# Nanobody mutations against a molybdopterin synthase sulfur carrier subunit

The target is the molybdopterin synthase sulfur carrier subunit from Cerasicoccus.

Target sequence: MKSVTMLYFAQLSAQAGCAEERWETDVSSLQELFAELKQQHTWTLSLNKVRFARNDAFCAADESFDDGDVLAIMPPMSGG

Starting nanobody, numbered sequentially rather than by an antibody scheme: QVQLQESGGGLVQAGGSLRLSCAASGSISSIDIMGWYRQAPGKQRELVAAIFREGHTFYANSVKGRFTISRDNAANTVYLQMNSLKPEDTAVYYCNVVLGIPGRPSGDYWGQGTQVTVSS

In silico complex, binder last:
């Protein structure tokens, strides 16, 4: 069980109803985490339309994350 | 309507520095994300750096430690300080802003781009 800080921006924040939340999960990759969050928040954006950051660096959806990480999810800036 | 004005690009020798600026004007209610993208010839546009309303900053791994993004909320302006420039940083740099108004959909806006050329 990992506990992470999730940061949401733009339409993702609006649809989640919060800009920041603590999230507990057993999944190992950002793409699996996105699937959990998309179901919980009923996000309409698909995985290939969002960008991830882990702590202070952009990262790919197939990367893993650790307990205590700060993870950001943002929509594409060019229309999406 | 939001308009973005980029400046600060140019030609610089490897190891040099440039500072890009992008001022947003027009009907601005709230800017959630300000960021910089770049596109080199023959490549897809890539996200270089972003700064969020709360002050969080994020960088591409290829520029982390060399580039610093900042914003001036009073001027609705985002900056990119680019140090230790390399020839592979050569690209057109685009400013982008995303408005974040709860309960109202809003789009993102792009500048026209500013050329950065790093010679060896």
């Amino acid at each position: 069980m990992k506990s992470v800080t999730m940061l949401y921006f733009a339409q993702l924040s609006a649809q989640a109803g919060c800009a920041e939340e603590r999230w507990e999960t057993d999944v190992s990759s950002l793409q699996e985490l996105f699937a959990e969050l998309k179901q919980q928040h009923t996000w309409t954006l698909s995985l290939n339309k969002v960008r991830f950051a882990r702590n202070d660096a952009f990262c790919a959806a197939d990367e893993s994350f650790d307990d205590g990480d700060v993870l950001a999810i943002m929509p594409p800036m060019s229309g999406g | 309507q939001v308009q973005l004005q980029e400046s600060g690009g140019g030609l610089v020798q490897a190891g040099g520095s440039l500072r890009l600026s992008c001022a947003a004007s027009g009907s601005i209610s709230s800017i959630d994300i300000m960021g910089w993208y770049r596109q080199a010839p023959g490549k897809q546009r890539e996200l270089v750096a972003a700064i969020f309303r709360e002050g969080h900053t994020f960088y591409a791994n290829s520029v982390k430690g060399r580039f610093t993004i900042s914003r001036d909320n009073a001027a609705n302006t985002v900056y990119l300080q680019m140090n230790s420039l390399k020839p592979e940083d050569t690209a057109v740099y685009y400013c982008n802003v995303v408005l974040g108004i709860p309960g109202r959909p809003s789009g993102d806006y792009w500048g026209q781009g500013t050329q950065v050329t790093v010679s060896s």

Every effect described here is judged from a predicted interface, so structures and outcomes alike are computed, not measured.

## Candidate 1: F to M at position 52

The binder's F52, in CDR2, rests against target F9 and M74. Here's what changing it to M does: it raises predicted affinity, making this the best design so far. M52 meets the same two residues. Its flexible, nonpolar side chain may fit them more comfortably, though the contacts alone don't explain the gain.

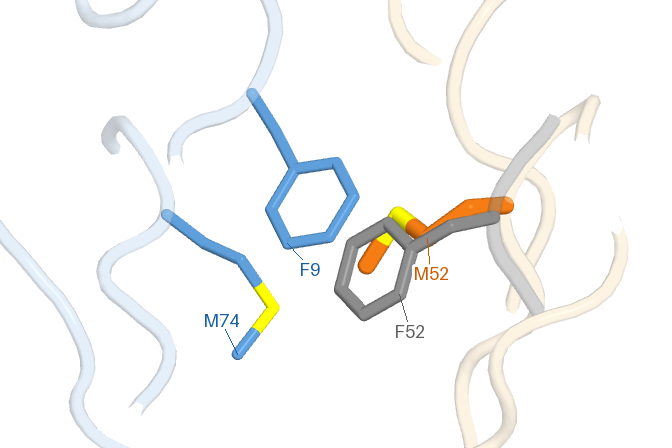
F to M at position 52 beside target F9 and M74, with the old side chain gray, the new one orange and target residues blue. The close-ups each come from a single predicted structure, whose polar contacts are dashed; the text follows the consensus of the predictions, so the two can differ.

## Candidate 2: T to P at position 57, P to D at position 105

The binder's T57 in CDR2 grazes target D56, and its P105 in CDR3 grazes target Q11. Following the two mutations, the modelled complex is less stable, so both are dropped. No reliable binding arrangement emerges. Adding one proline and removing another could disturb either loop, but the effects can't be separated.

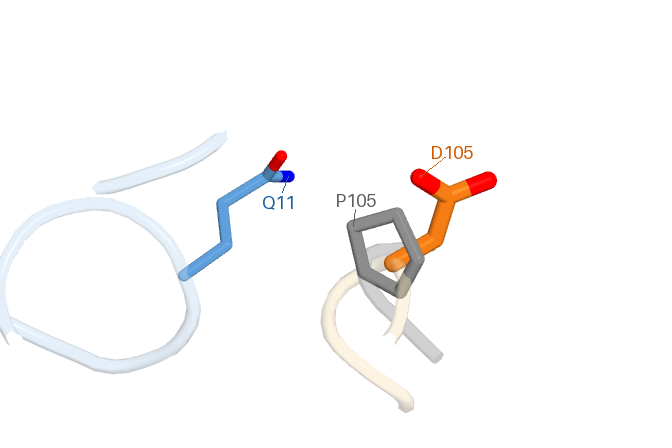
P to D at position 105, with target Q11.

## Candidate 3: E to M at position 54, Y to L at position 59

Both sites are in CDR2: E54 brushes target F9, while Y59 forms backbone hydrogen bonds with target D56 and F58. With this pair, predicted binding suffers badly, and neither mutation is kept. The binder's placement becomes uncertain. Position 59 has the more substantial contacts to lose, but this candidate alone can't assign blame.

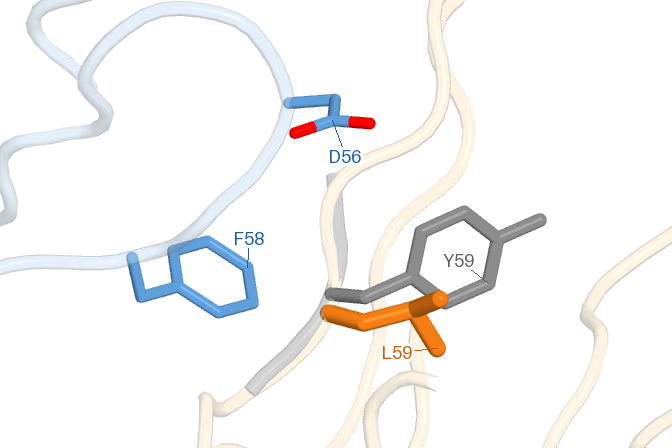
Y to L at position 59, with target D56 and F58.

## Candidate 4: V to D at position 98

The binder's V98, in CDR3, lies against target M77. Here's the takeaway for D at this site: predicted binding improves, and the mutation joins M52 in the best design so far.

D98 still touches M77, and three binder residues gain contacts: D32 with target A10, I33 with target P75, and A50 with target F58. Aspartate is no obvious partner for methionine, so the benefit may come from how the surrounding loops settle.

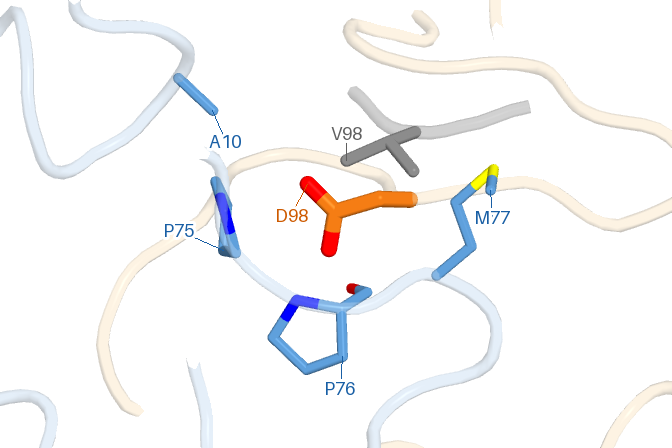
V to D at position 98, with target A10, P75, P76 and M77.

## Candidate 5: I to R at position 33, A to I at position 50, M to Y at position 52

In CDR1, I33 touches target P75 and M77. In CDR2, A50 touches target F58, and M52 touches target F9 and M74. The triple variant's predicted affinity increases, and all three mutations carry forward.

The binder shifts on the target. R33 keeps M77 and hydrogen-bonds to the backbone of target P76, the larger I50 reaches both F58 and M77, and Y52 retains F9 and M74. Elsewhere, binder H56 gains contact with target L7, N61 bonds to the backbone of target F58, and K64 forms a salt bridge with target D56. Binder D32, N96 and D98 lose contacts with target A10, S78 and M77, respectively. Fuller nonpolar packing and the added polar bonds plausibly outweigh those losses, but no single mutation can be credited.

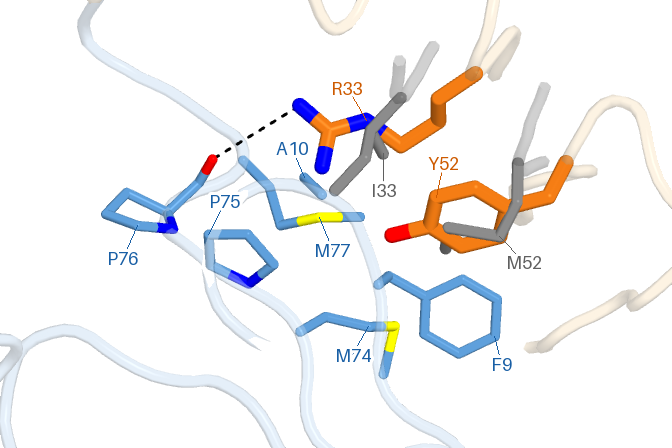
I to R at position 33 and M to Y at position 52, with target F9, A10, M74, P75, P76 and M77.

## Candidate 6: F to Y at position 58, Y to W at position 59

The binder's F58 sits against target F9, A53, D56, F58, A72 and M74, while its Y59 pairs with the target backbone at D56 and F58. Once both are replaced, the binder is predicted to hold the target far more loosely, and the pair is discarded. It finds no dependable position. A hydroxyl may be costly in this mostly nonpolar patch, or tryptophan may crowd the backbone pairing.

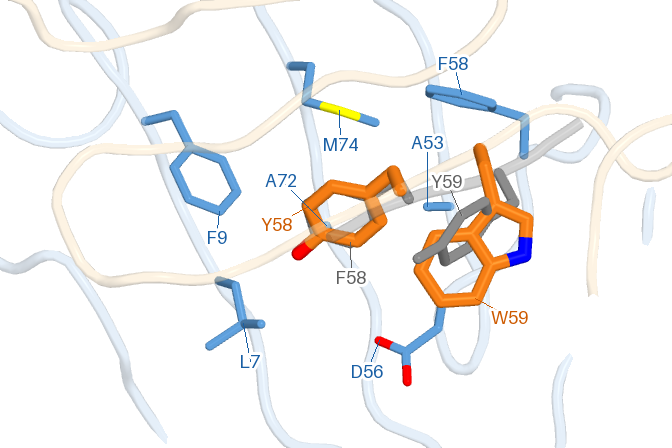
F to Y at position 58 and Y to W at position 59, with target L7, F9, A53, D56, F58, A72 and M74.

## Candidate 7: Y to N at position 59

The binder's Y59 bonds to target D56 and F58 through main-chain atoms. Here's what N does in its place: it sharply lowers predicted affinity, so Y59 stays. The model can't place the binder with confidence. Asparagine has the same backbone groups, which suggests that the tyrosine side chain helps hold them in position.

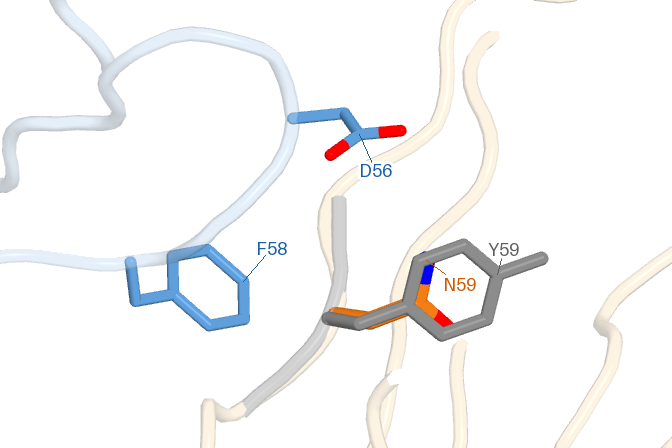
Y to N at position 59, laid onto the earlier design's pose, with target D56 and F58.

## Candidate 8: Y to W at position 52

The binder's Y52 leans on target F9 and M74. Following the change to W, the modelled complex is much less stable, and Y52 remains. No trustworthy pose results. Since F, M and Y all occupy this site in earlier designs, the double ring is probably too bulky or the wrong shape.

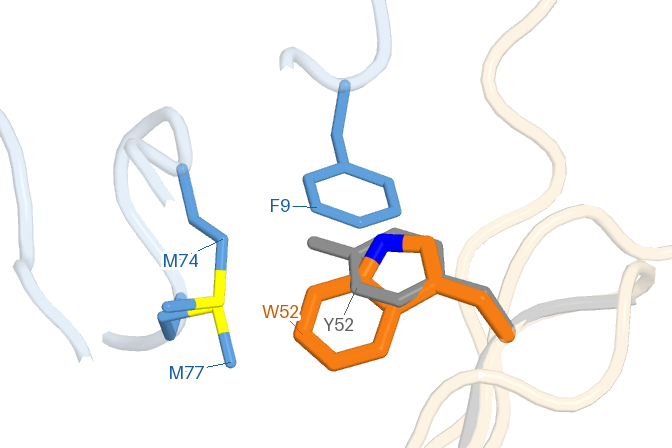
Y to W at position 52, laid onto the earlier design's pose, with target F9, M74 and M77.

## Candidate 9: Y to L at position 59

This mutation from candidate 3 now appears alone, at the binder residue that pairs with the backbone of target D56 and F58. As for its effect, predicted binding suffers severely, and it is set aside. Placement is again unresolved. Neither polar N nor nonpolar L stands in for Y, so tyrosine's particular shape may support this stretch of CDR2.

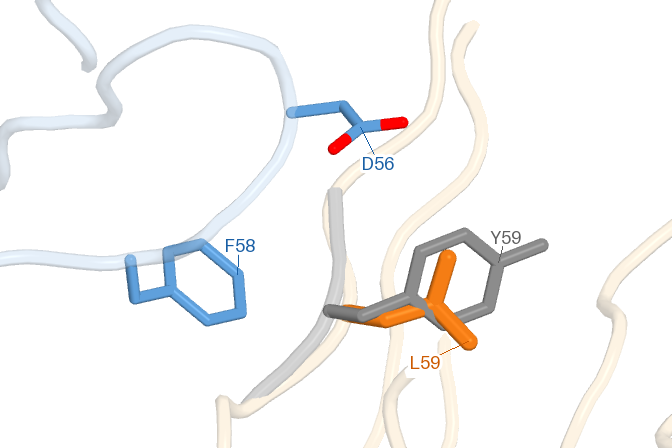
Y to L at position 59, laid onto the earlier design's pose, with target D56 and F58.

## Candidate 10: N to R at position 96, D to F at position 108

In CDR3, N96 has no consistent target contact, and D108 only skims target M77 and S78. Here's the takeaway for this pair: predicted binding deteriorates greatly, and both are rejected. No clear binding mode remains. The old contacts don't explain this, though two larger side chains might crowd the target's C-terminal tail or reshape CDR3.

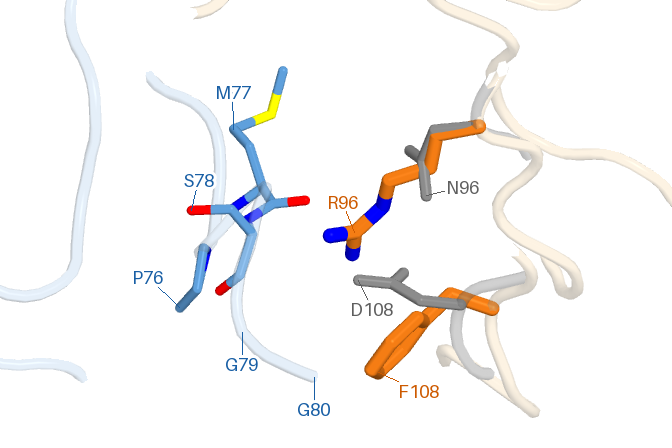
N to R at position 96 and D to F at position 108, laid onto the earlier design's pose, with target P76, M77, S78, G79 and G80.

## Candidate 11: Y to I at position 52, H to F at position 56

The binder's Y52 covers target F9 and M74, and its H56 covers target L7 and F9. This variant's predicted affinity falls steeply, so the best design so far stands. The pose is uncertain. Both replacements are hydrophobic, suggesting that this patch needs a matching shape as well as nonpolar chemistry, though either mutation could be responsible.

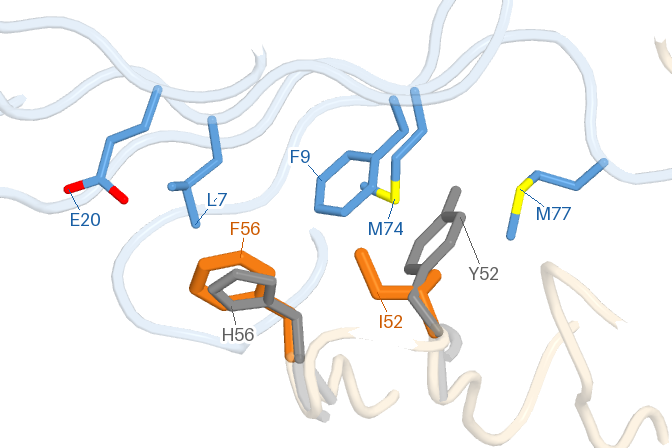
Y to I at position 52 and H to F at position 56, laid onto the earlier design's pose, with target L7, F9, E20, M74 and M77.

## Candidate 12: T to I at position 57

The binder's T57 makes only glancing contact with target D56. Once I takes its place, the binder is expected to bind far more loosely, and T57 is retained. The model offers no firm pose, which so slight a contact doesn't explain. Both I here and P in candidate 2 lack threonine's hydroxyl, which may help organize CDR2.

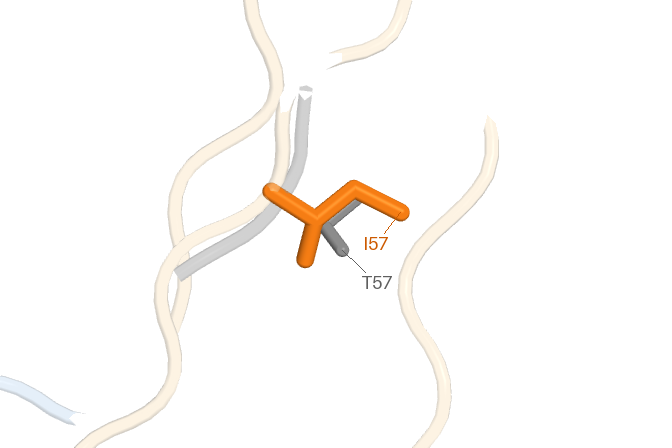
T to I at position 57, laid onto the earlier design's pose, with no target residue close enough to be drawn.

## Candidate 13: R to A at position 33, G to E at position 107

The binder's R33 bonds to the backbone of target P76 and lies against M77, while G107 in CDR3 has no lasting target contact. Here's what the two mutations do: they raise predicted affinity, giving a new best design so far.

A33 and E107 each just brush M77. The binder shifts, and its D98 regains M77 and forms hydrogen bonds to target S78, including its backbone. Removing the long arginine may let the target's tail settle against CDR3, although E107 could also contribute.

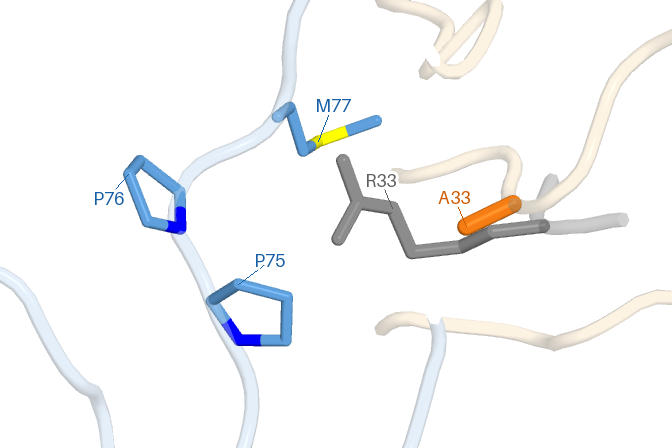
R to A at position 33, with target P75, P76 and M77.

## Candidate 14: V to E at position 97

The binder's V97, in CDR3, lightly touches target M77 and S78. Following the change to E, the modelled complex is less stable, so V97 stays.

E97 only grazes M77. Binder Y37 loses its contact with M77, D98 loses a hydrogen bond to S78, and L99 loses its backbone pairing with S78. Valine probably braces the base of CDR3 in a way that charged glutamate can't.

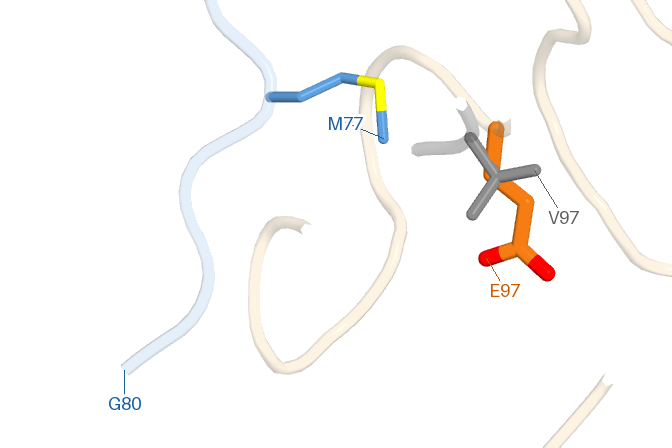
V to E at position 97, with target M77 and G80.

## Candidate 15: Y to I at position 52, D to E at position 98

The binder's Y52 contacts target F9 and M74, while its D98 touches target M77 and hydrogen-bonds to S78. With these two mutations, predicted binding suffers heavily, and neither carries forward. No convincing pose is found. Glutamate's extra length could misalign the bonds to S78, but I52 also appears in candidate 11 and might account for both losses.

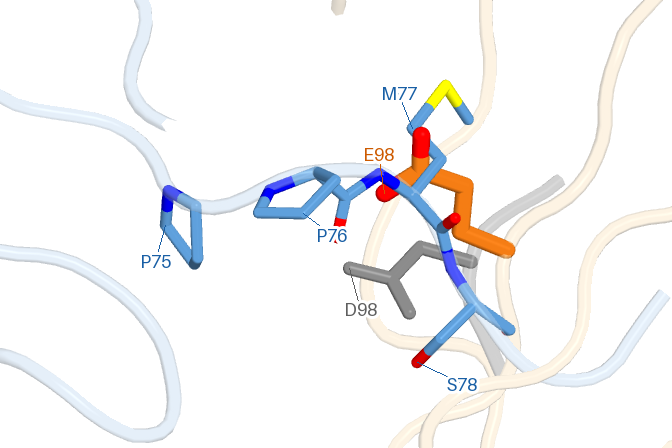
D to E at position 98, laid onto the earlier design's pose, with target P75, P76, M77 and S78.

## Candidate 16: P to Y at position 105

The binder's P105 skims target M77, S78 and G79. Here's the takeaway for Y at this site: predicted binding holds about steady, and P105 is kept.

Y105 touches the same residues just as lightly, so its ring appears to add little. Binder K64 loses its salt bridge with target D56, and binder S106 loses its packing and hydrogen bond with target S78, without an evident overall cost.

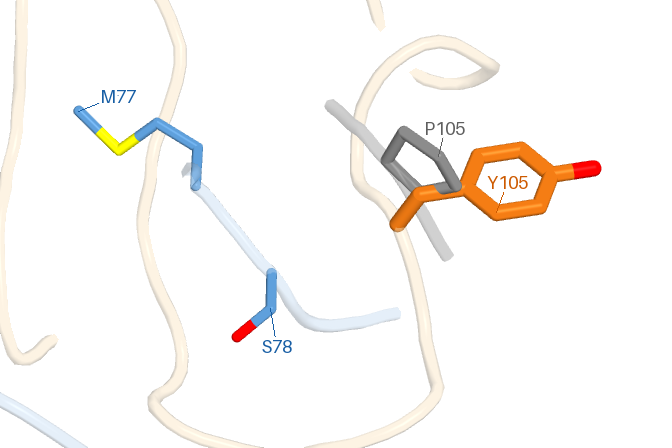
P to Y at position 105, with target M77 and S78.

## The resulting design

Candidate 13 is the best overall, with a confidently modelled interface and far better predicted binding than the start. It differs from the starting nanobody in carrying A33, I50, Y52, D98 and E107.

Final sequence: QVQLQESGGGLVQAGGSLRLSCAASGSISSIDAMGWYRQAPGKQRELVAIIYREGHTFYANSVKGRFTISRDNAANTVYLQMNSLKPEDTAVYYCNVDLGIPGRPSEDYWGQGTQVTVSS

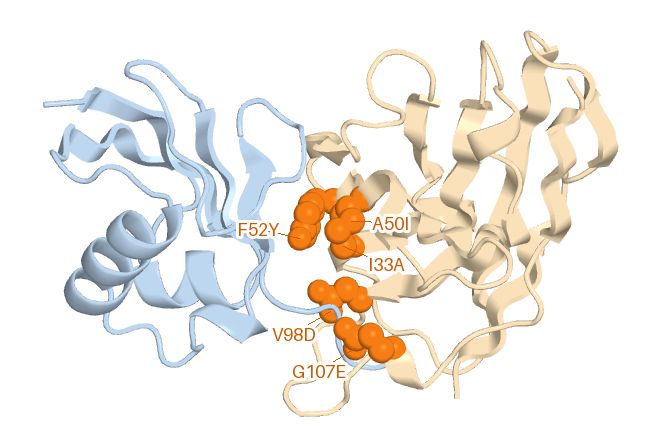
The whole final complex, with the target pale blue, the binder pale orange and side chains that differ from the start as orange spheres.

## What this target wants from a binder

The predictions favor closely fitted cover of the target's mostly nonpolar strands. Binder F58 sits at the center, with Y52 on target F9 and M74, H56 on target L7 and F9, I50 on target F58, and L47 on target R51 and F58. Position 52 accommodates F, M or Y. Alongside, binder Y59 pairs with the target backbone, while N61 and K64 add polar bonds around target N55, D56 and F58.

They also favor a CDR3 that holds the target's tail, M77 to G80, largely through backbone hydrogen bonds from L99, G100, I101, R104 and S106. Binder Y37 contacts M77, and the short, acidic D98 bonds to S78. A small residue at binder position 33 suits this arrangement, at least when paired with E107.

The predictions disfavor W at binder position 52, I at 57, N or L at 59, and E at 97. I at 52 and Y at 58 are suspect, but appear only in combinations. Even residues whose side chains have little contact with the target seem worth preserving where they may hold a binding loop in shape.